# Substitutions in a helical minibinder against a HipA family kinase

The binder covers a surface of a gammaproteobacterial HipA family kinase made of two helical stretches and neighbouring loops. One stretch presents leucines beside polar side chains, the other a phenylalanine flanked by methionines and an arginine. The loops add glycines, threonines and charged groups.

Target sequence: MIQQNLVRLNVEEVYPQRTGTAHAGGFCRCDDGLDYAYKAAEHSAPFVPATEWLCTQLAQASRIQTPPIEIIYTENGSPWFGSRIEGGKLDEDECLLALQSGEMADRIIGLSERLSSIYALDLFVNNIDRHGKNYLFRTSLNRTILLAFDFSLAWLAHSPQLRGYPQPDTNTEMAHRFLASMYGFDVKSAQKTINAIAELPNAWIDGASATIPHEWKQGVDIDAAIEWWKSDERAARCEEIRGTLV

Starting binder, a 73-residue minibinder: MEKIEKIIEKAIIIIEYMIMVIKEFKEEFKKRKKNGEDDDDDKKVIKRLIEIVKVLLKALIKLLEELIEELEQ

All structures and binding outcomes here are computed predictions, not measurements. Each round makes one substitution in the incumbent, the best design so far.

## Round 1: Asn35Asp

Binder Asn35, on helix 1, hydrogen bonds to target Gln17. With Asn35Asp, the binder likely ranks above the incumbent, and the substitution is kept.

Asp35 only grazes target Thr19 and Gly20. Elsewhere, binder Ile52 gains packing on target Gln100, and binder Glu28 leaves target Gly20. These contacts explain little, but the new negative charge may suit a loop that carries target Arg18.

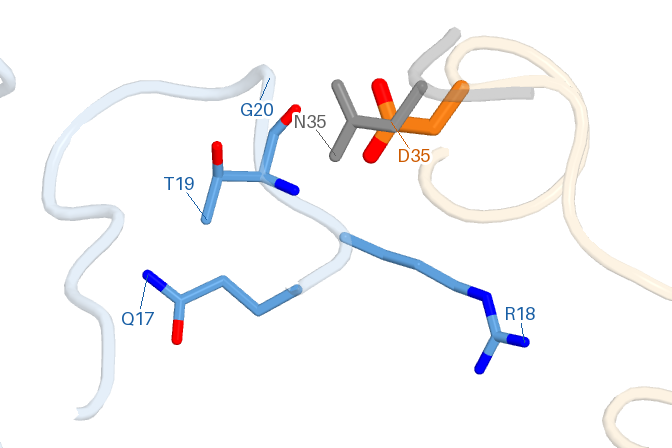
Asn35Asp, with the old side chain in gray, the new one in orange and target Gln17, Arg18, Thr19 and Gly20 in blue. The close-ups each come from a single predicted structure, whose polar contacts are dashed; some don't hold up in repeat predictions, and the text doesn't count them.

## Round 2: Ile13Thr

Binder Ile13, on helix 1, packs against target Arg177 and Phe178. Ile13Thr is predicted to make the design bind worse, so isoleucine stays.

The variant has no reliable pose from which to read contacts. Threonine is smaller and more polar, and probably covers the aromatic ring and the arginine's hydrocarbon stem less well.

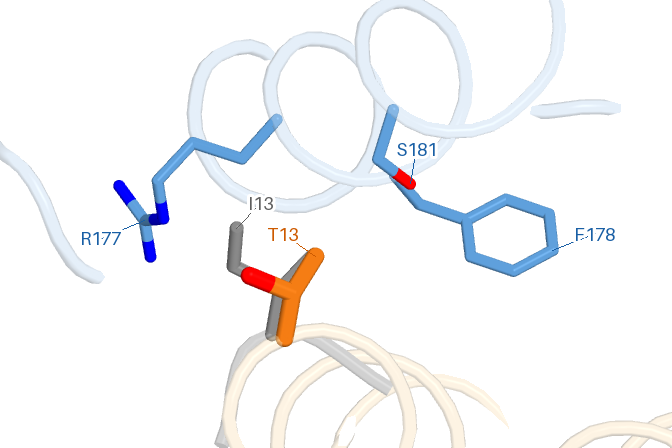
Ile13Thr beside target Arg177, Phe178 and Ser181.

## Round 3: Glu16Asp

Binder Glu16, on helix 1, forms a salt bridge with target Arg177. Swapped into the incumbent, Glu16Asp leaves predicted binding about the same and is not adopted.

Shorter by a methylene group, Asp16 only brushes target Met174 and Arg177. The bridge apparently contributes little, as is common for ion pairs that compete with water.

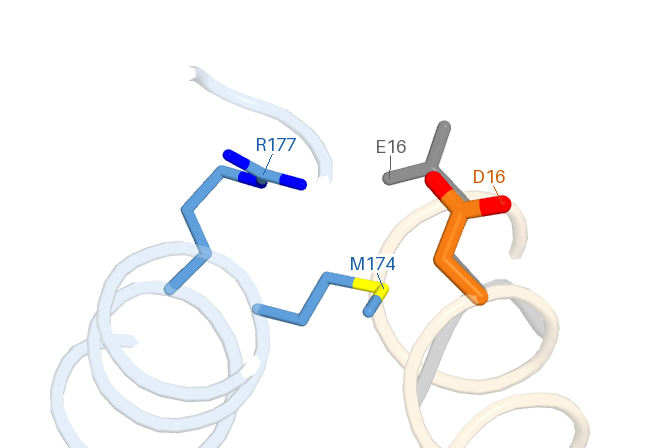
Glu16Asp beside target Met174 and Arg177.

## Round 4: Ile52Glu

Binder Ile52, on helix 2, rests against target Gln100. With Ile52Glu, the design is expected to outrank the incumbent as a binder, and it takes over.

Glu52 packs on target Leu96 and Leu97 and hydrogen bonds to Gln100, which binder Val55 now also touches. The site seems to suit a side chain with a nonpolar stem for the leucines and a polar tip for the glutamine.

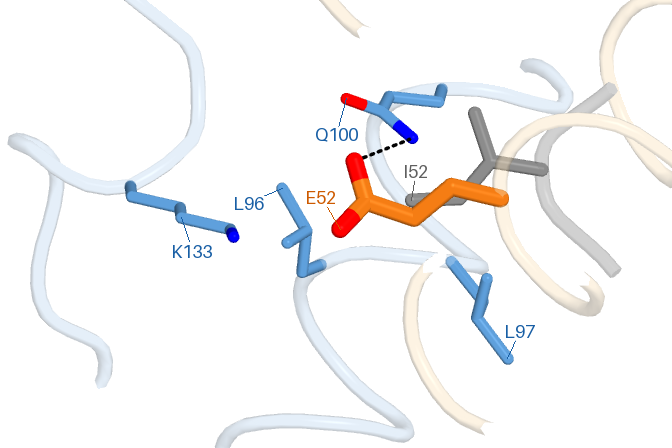
Ile52Glu among target Leu96, Leu97, Gln100 and Lys133.

## Round 5: Tyr17Val

Binder Tyr17, on helix 1, packs on target Gln100, Ala175 and Phe178 and hydrogen bonds to Gln100. Tyr17Val makes the design bind far worse in the prediction and is discarded.

No dependable pose emerges. Tyrosine spans both helical stretches of the target, and the short valine presumably leaves a gap in the middle of the interface.

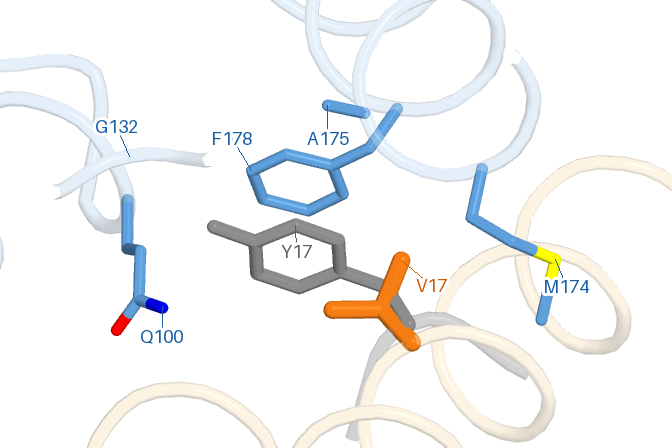
Tyr17Val with target Gln100, Gly132, Met174, Ala175 and Phe178.

## Round 6: Ala59Val

Binder Ala59, on helix 2, has no lasting contact with the target. Introduced into the incumbent, Ala59Val boosts predicted binding and is carried forward.

Val59 packs on target Ser101 and Met182, so its extra methyl groups probably fill space that alanine leaves open. Farther away, target Thr19 gains a hydrogen bond from binder Arg32 and packing from binder Glu37.

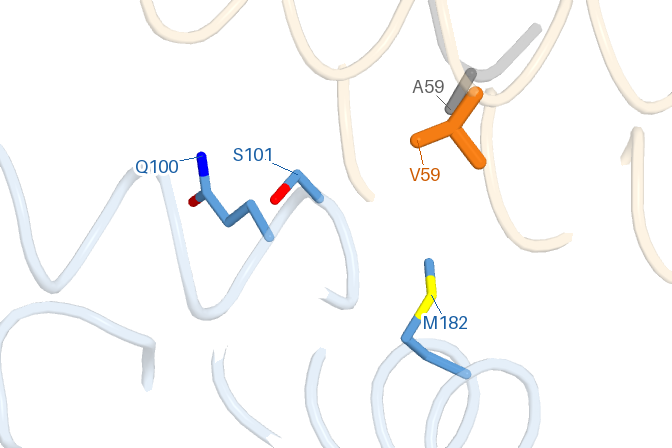
Ala59Val near target Gln100, Ser101 and Met182.

## Round 7: Lys31Arg

Binder Lys31, on helix 1, hydrogen bonds to the backbone of target Thr21 and packs on target His23. With Lys31Arg, the binder likely ranks alongside the incumbent, which stays in place.

Arg31 makes only glancing contact with Thr21. Binder Arg32 and Glu37 lose their new contacts with target Thr19, and Arg32 approaches the like charge of target Arg18. So much rearrangement to so little effect suggests that these loop contacts carry little weight.

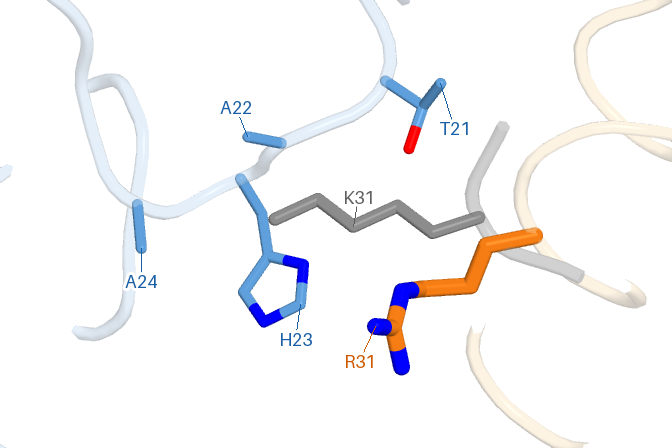
Lys31Arg beside target Thr21, Ala22, His23 and Ala24.

## Round 8: Glu37Leu

Binder Glu37, in the loop between the helices, packs on target Thr19. With Glu37Leu, the design is predicted to bind no differently, and glutamate is retained.

Leu37 lies against target Arg18 instead, while binder Arg32 loses its hydrogen bond to Thr19. Trading one peripheral contact for another probably buries too little surface to matter.

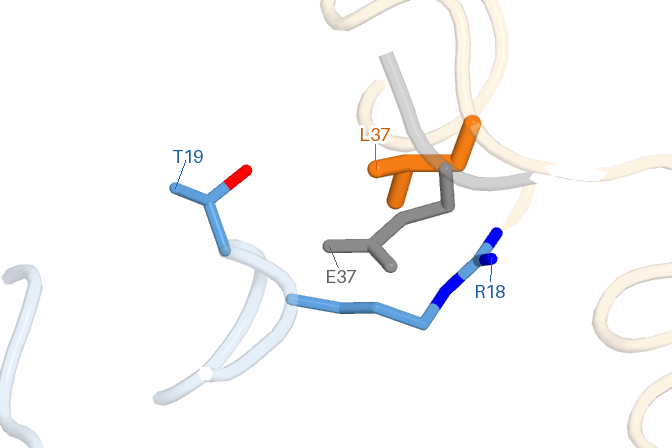
Glu37Leu beside target Arg18 and Thr19.

## Round 9: Glu52Gln

In the current incumbent, binder Glu52 packs on target Leu96 and Leu97 and forms a salt bridge with target Lys133. Glu52Gln does not appreciably alter modelled binding, so Glu52 remains.

Gln52 keeps the leucine contacts and both packs on and hydrogen bonds to target Gln100. The bond from binder Arg32 to target Thr19 is lost. Since a neutral amide serves as well as a carboxylate, the advantage over isoleucine probably comes from length and a polar tip rather than charge.

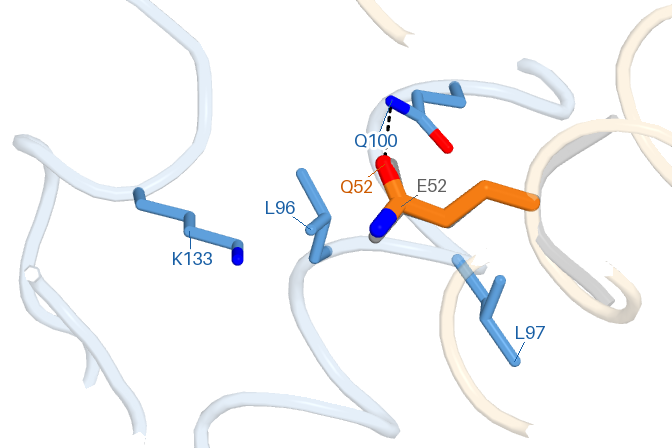
Glu52Gln among target Leu96, Leu97, Gln100 and Lys133.

## Round 10: Ile14Thr

Binder Ile14, on helix 1, packs on target Phe178. With Ile14Thr, the binder likely ranks above the incumbent and replaces it.

Thr14 still packs on Phe178. Binder Arg32 and Glu37 release target Thr19, and binder Glu52 loses its bridge to target Lys133. The contacts do not account for the gain, although the result suggests that position 14 accepts a smaller, more polar residue than its neighbour 13 does.

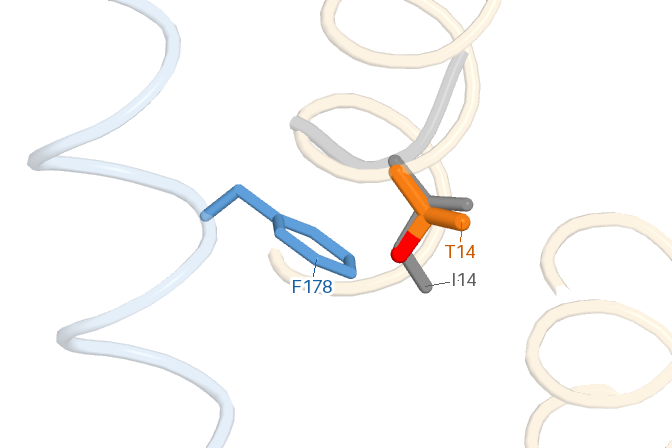
Ile14Thr against target Phe178.

## Round 11: Glu16Asp

Binder Glu16 still forms its salt bridge with target Arg177 when this substitution recurs in the updated incumbent. Glu16Asp is predicted to make the design bind no differently and is set aside.

Asp16 now merely skims target Met174. The agreement with round 3 strengthens the inference that the bridge is dispensable.

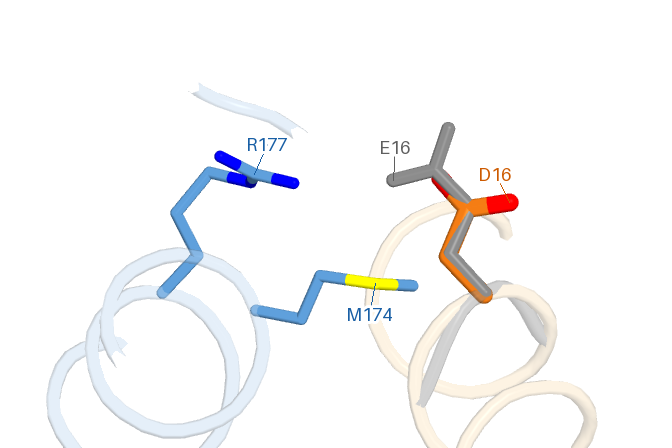
Glu16Asp in the updated incumbent, beside target Met174 and Arg177.

## Round 12: Lys23Arg

Binder Lys23, on helix 1, makes no persistent contact with the target. Swapped in, Lys23Arg has no clear effect on predicted binding, and lysine stays.

Arg23 just reaches target Met174. The charge is conserved, and so light a touch probably adds little.

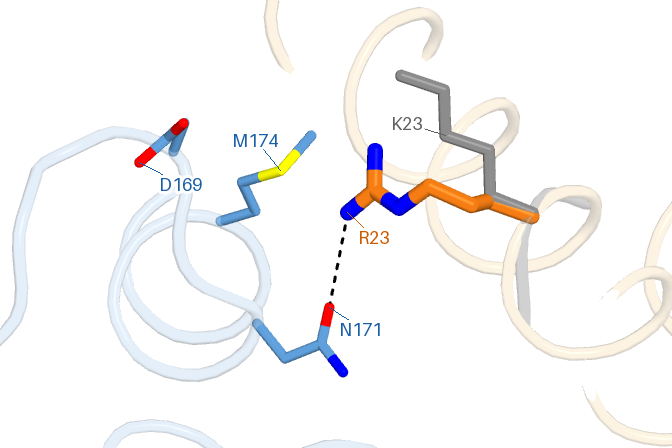
Lys23Arg near target Asp169, Asn171 and Met174.

## Round 13: Leu56Phe

Binder Leu56, on helix 2, packs on target Phe178. With Leu56Phe, the design is expected to bind about as well as the incumbent, which is retained.

Phe56 packs on both Phe178 and target Gln100. Binder Tyr17 gives up its contacts with Gln100, instead packing on target Met174 and hydrogen bonding to the backbone of target Gly132. The larger ring seems to displace the tyrosine, redistributing contacts without a net gain.

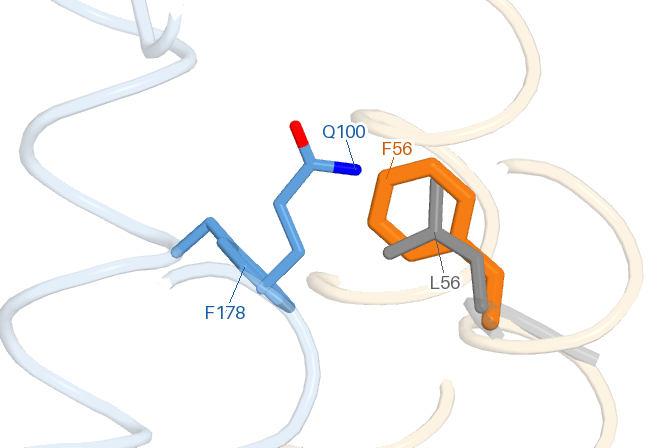
Leu56Phe beside target Gln100 and Phe178.

## Round 14: Lys31Trp

Binder Lys31 now lies against target Gly20 and Thr21. Lys31Trp makes no real difference to computed binding and is not taken up.

Trp31 packs on target Ala22. Lysine, arginine and tryptophan all fare alike here, suggesting that this loop offers no pocket selective for charge or bulk.

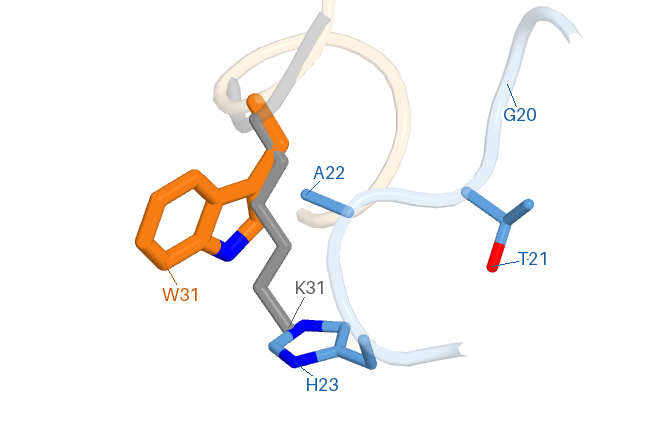
Lys31Trp along target Gly20, Thr21, Ala22 and His23.

## Round 15: Lys10Leu

Binder Lys10, on helix 1, makes faint contact with target Ser181. Placed in the incumbent, Lys10Leu impairs predicted binding and is dropped.

Leu10 packs on Ser181, so added contact alone does not explain the outcome. A hydrophobic group may be a poor partner for the serine hydroxyl, or the lysine's charge may help in ways the contacts do not show.

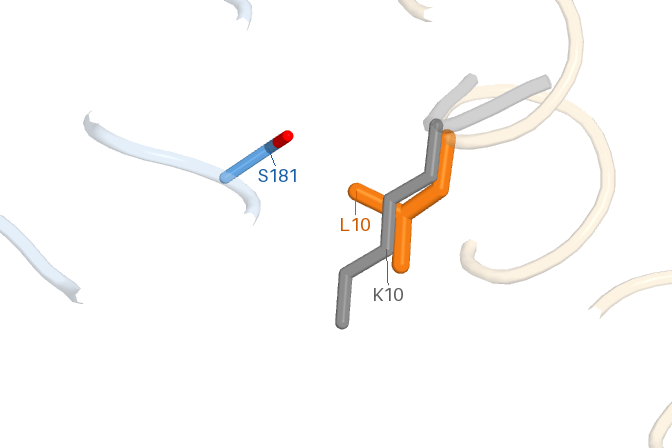
Lys10Leu beside target Ser181.

## The final design

The best design is Ile14Thr/Asn35Asp/Ile52Glu/Ala59Val. It is predicted to bind far better than the starting binder, with a confidently modelled interface in which binder Asp35 forms a salt bridge with target Arg18.

Final binder: MEKIEKIIEKAIITIEYMIMVIKEFKEEFKKRKKDGEDDDDDKKVIKRLIEEVKVLLKVLIKLLEELIEELEQ

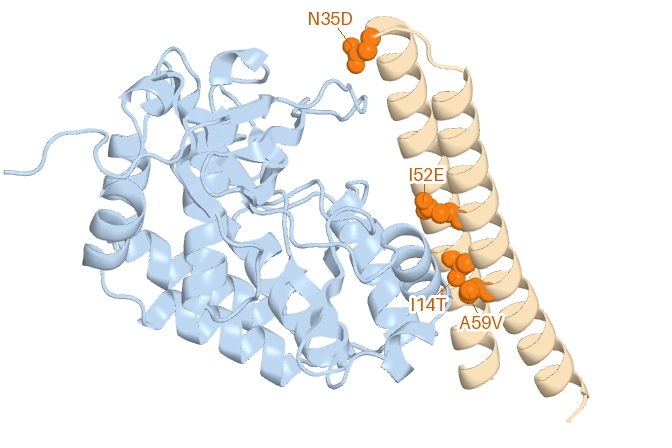
The final complex, with the target in pale blue, the binder in pale orange and the side chains that differ from the start as orange spheres.

## What this target wants from a binder

The predictions favor a core built around target Phe178 and Gln100. Binder position 17 appears to need a large ring such as tyrosine, and position 13 a hydrophobic side chain such as isoleucine. Position 56 accepts leucine or phenylalanine, while position 14 does better with threonine than isoleucine.

Along helix 2, the predictions favor valine over alanine at 59, reaching target Ser101 and Met182. At 52 they favor glutamate or glutamine, which can lie across target Leu96 and Leu97 and hydrogen bond to Gln100. At the rim, aspartate is preferred to asparagine at 35, near target Arg18, whereas binder positions 16, 23, 31 and 37 are indifferent to the substitutions tried. Binder Met20, Glu24, Phe25, Glu28, Arg48, Glu51 and Val55 also line the interface, but their preferences are untested.

The changes to avoid, by these predictions, are shrinking binder Tyr17, making Ile13 smaller and polar, and replacing Lys10 with leucine.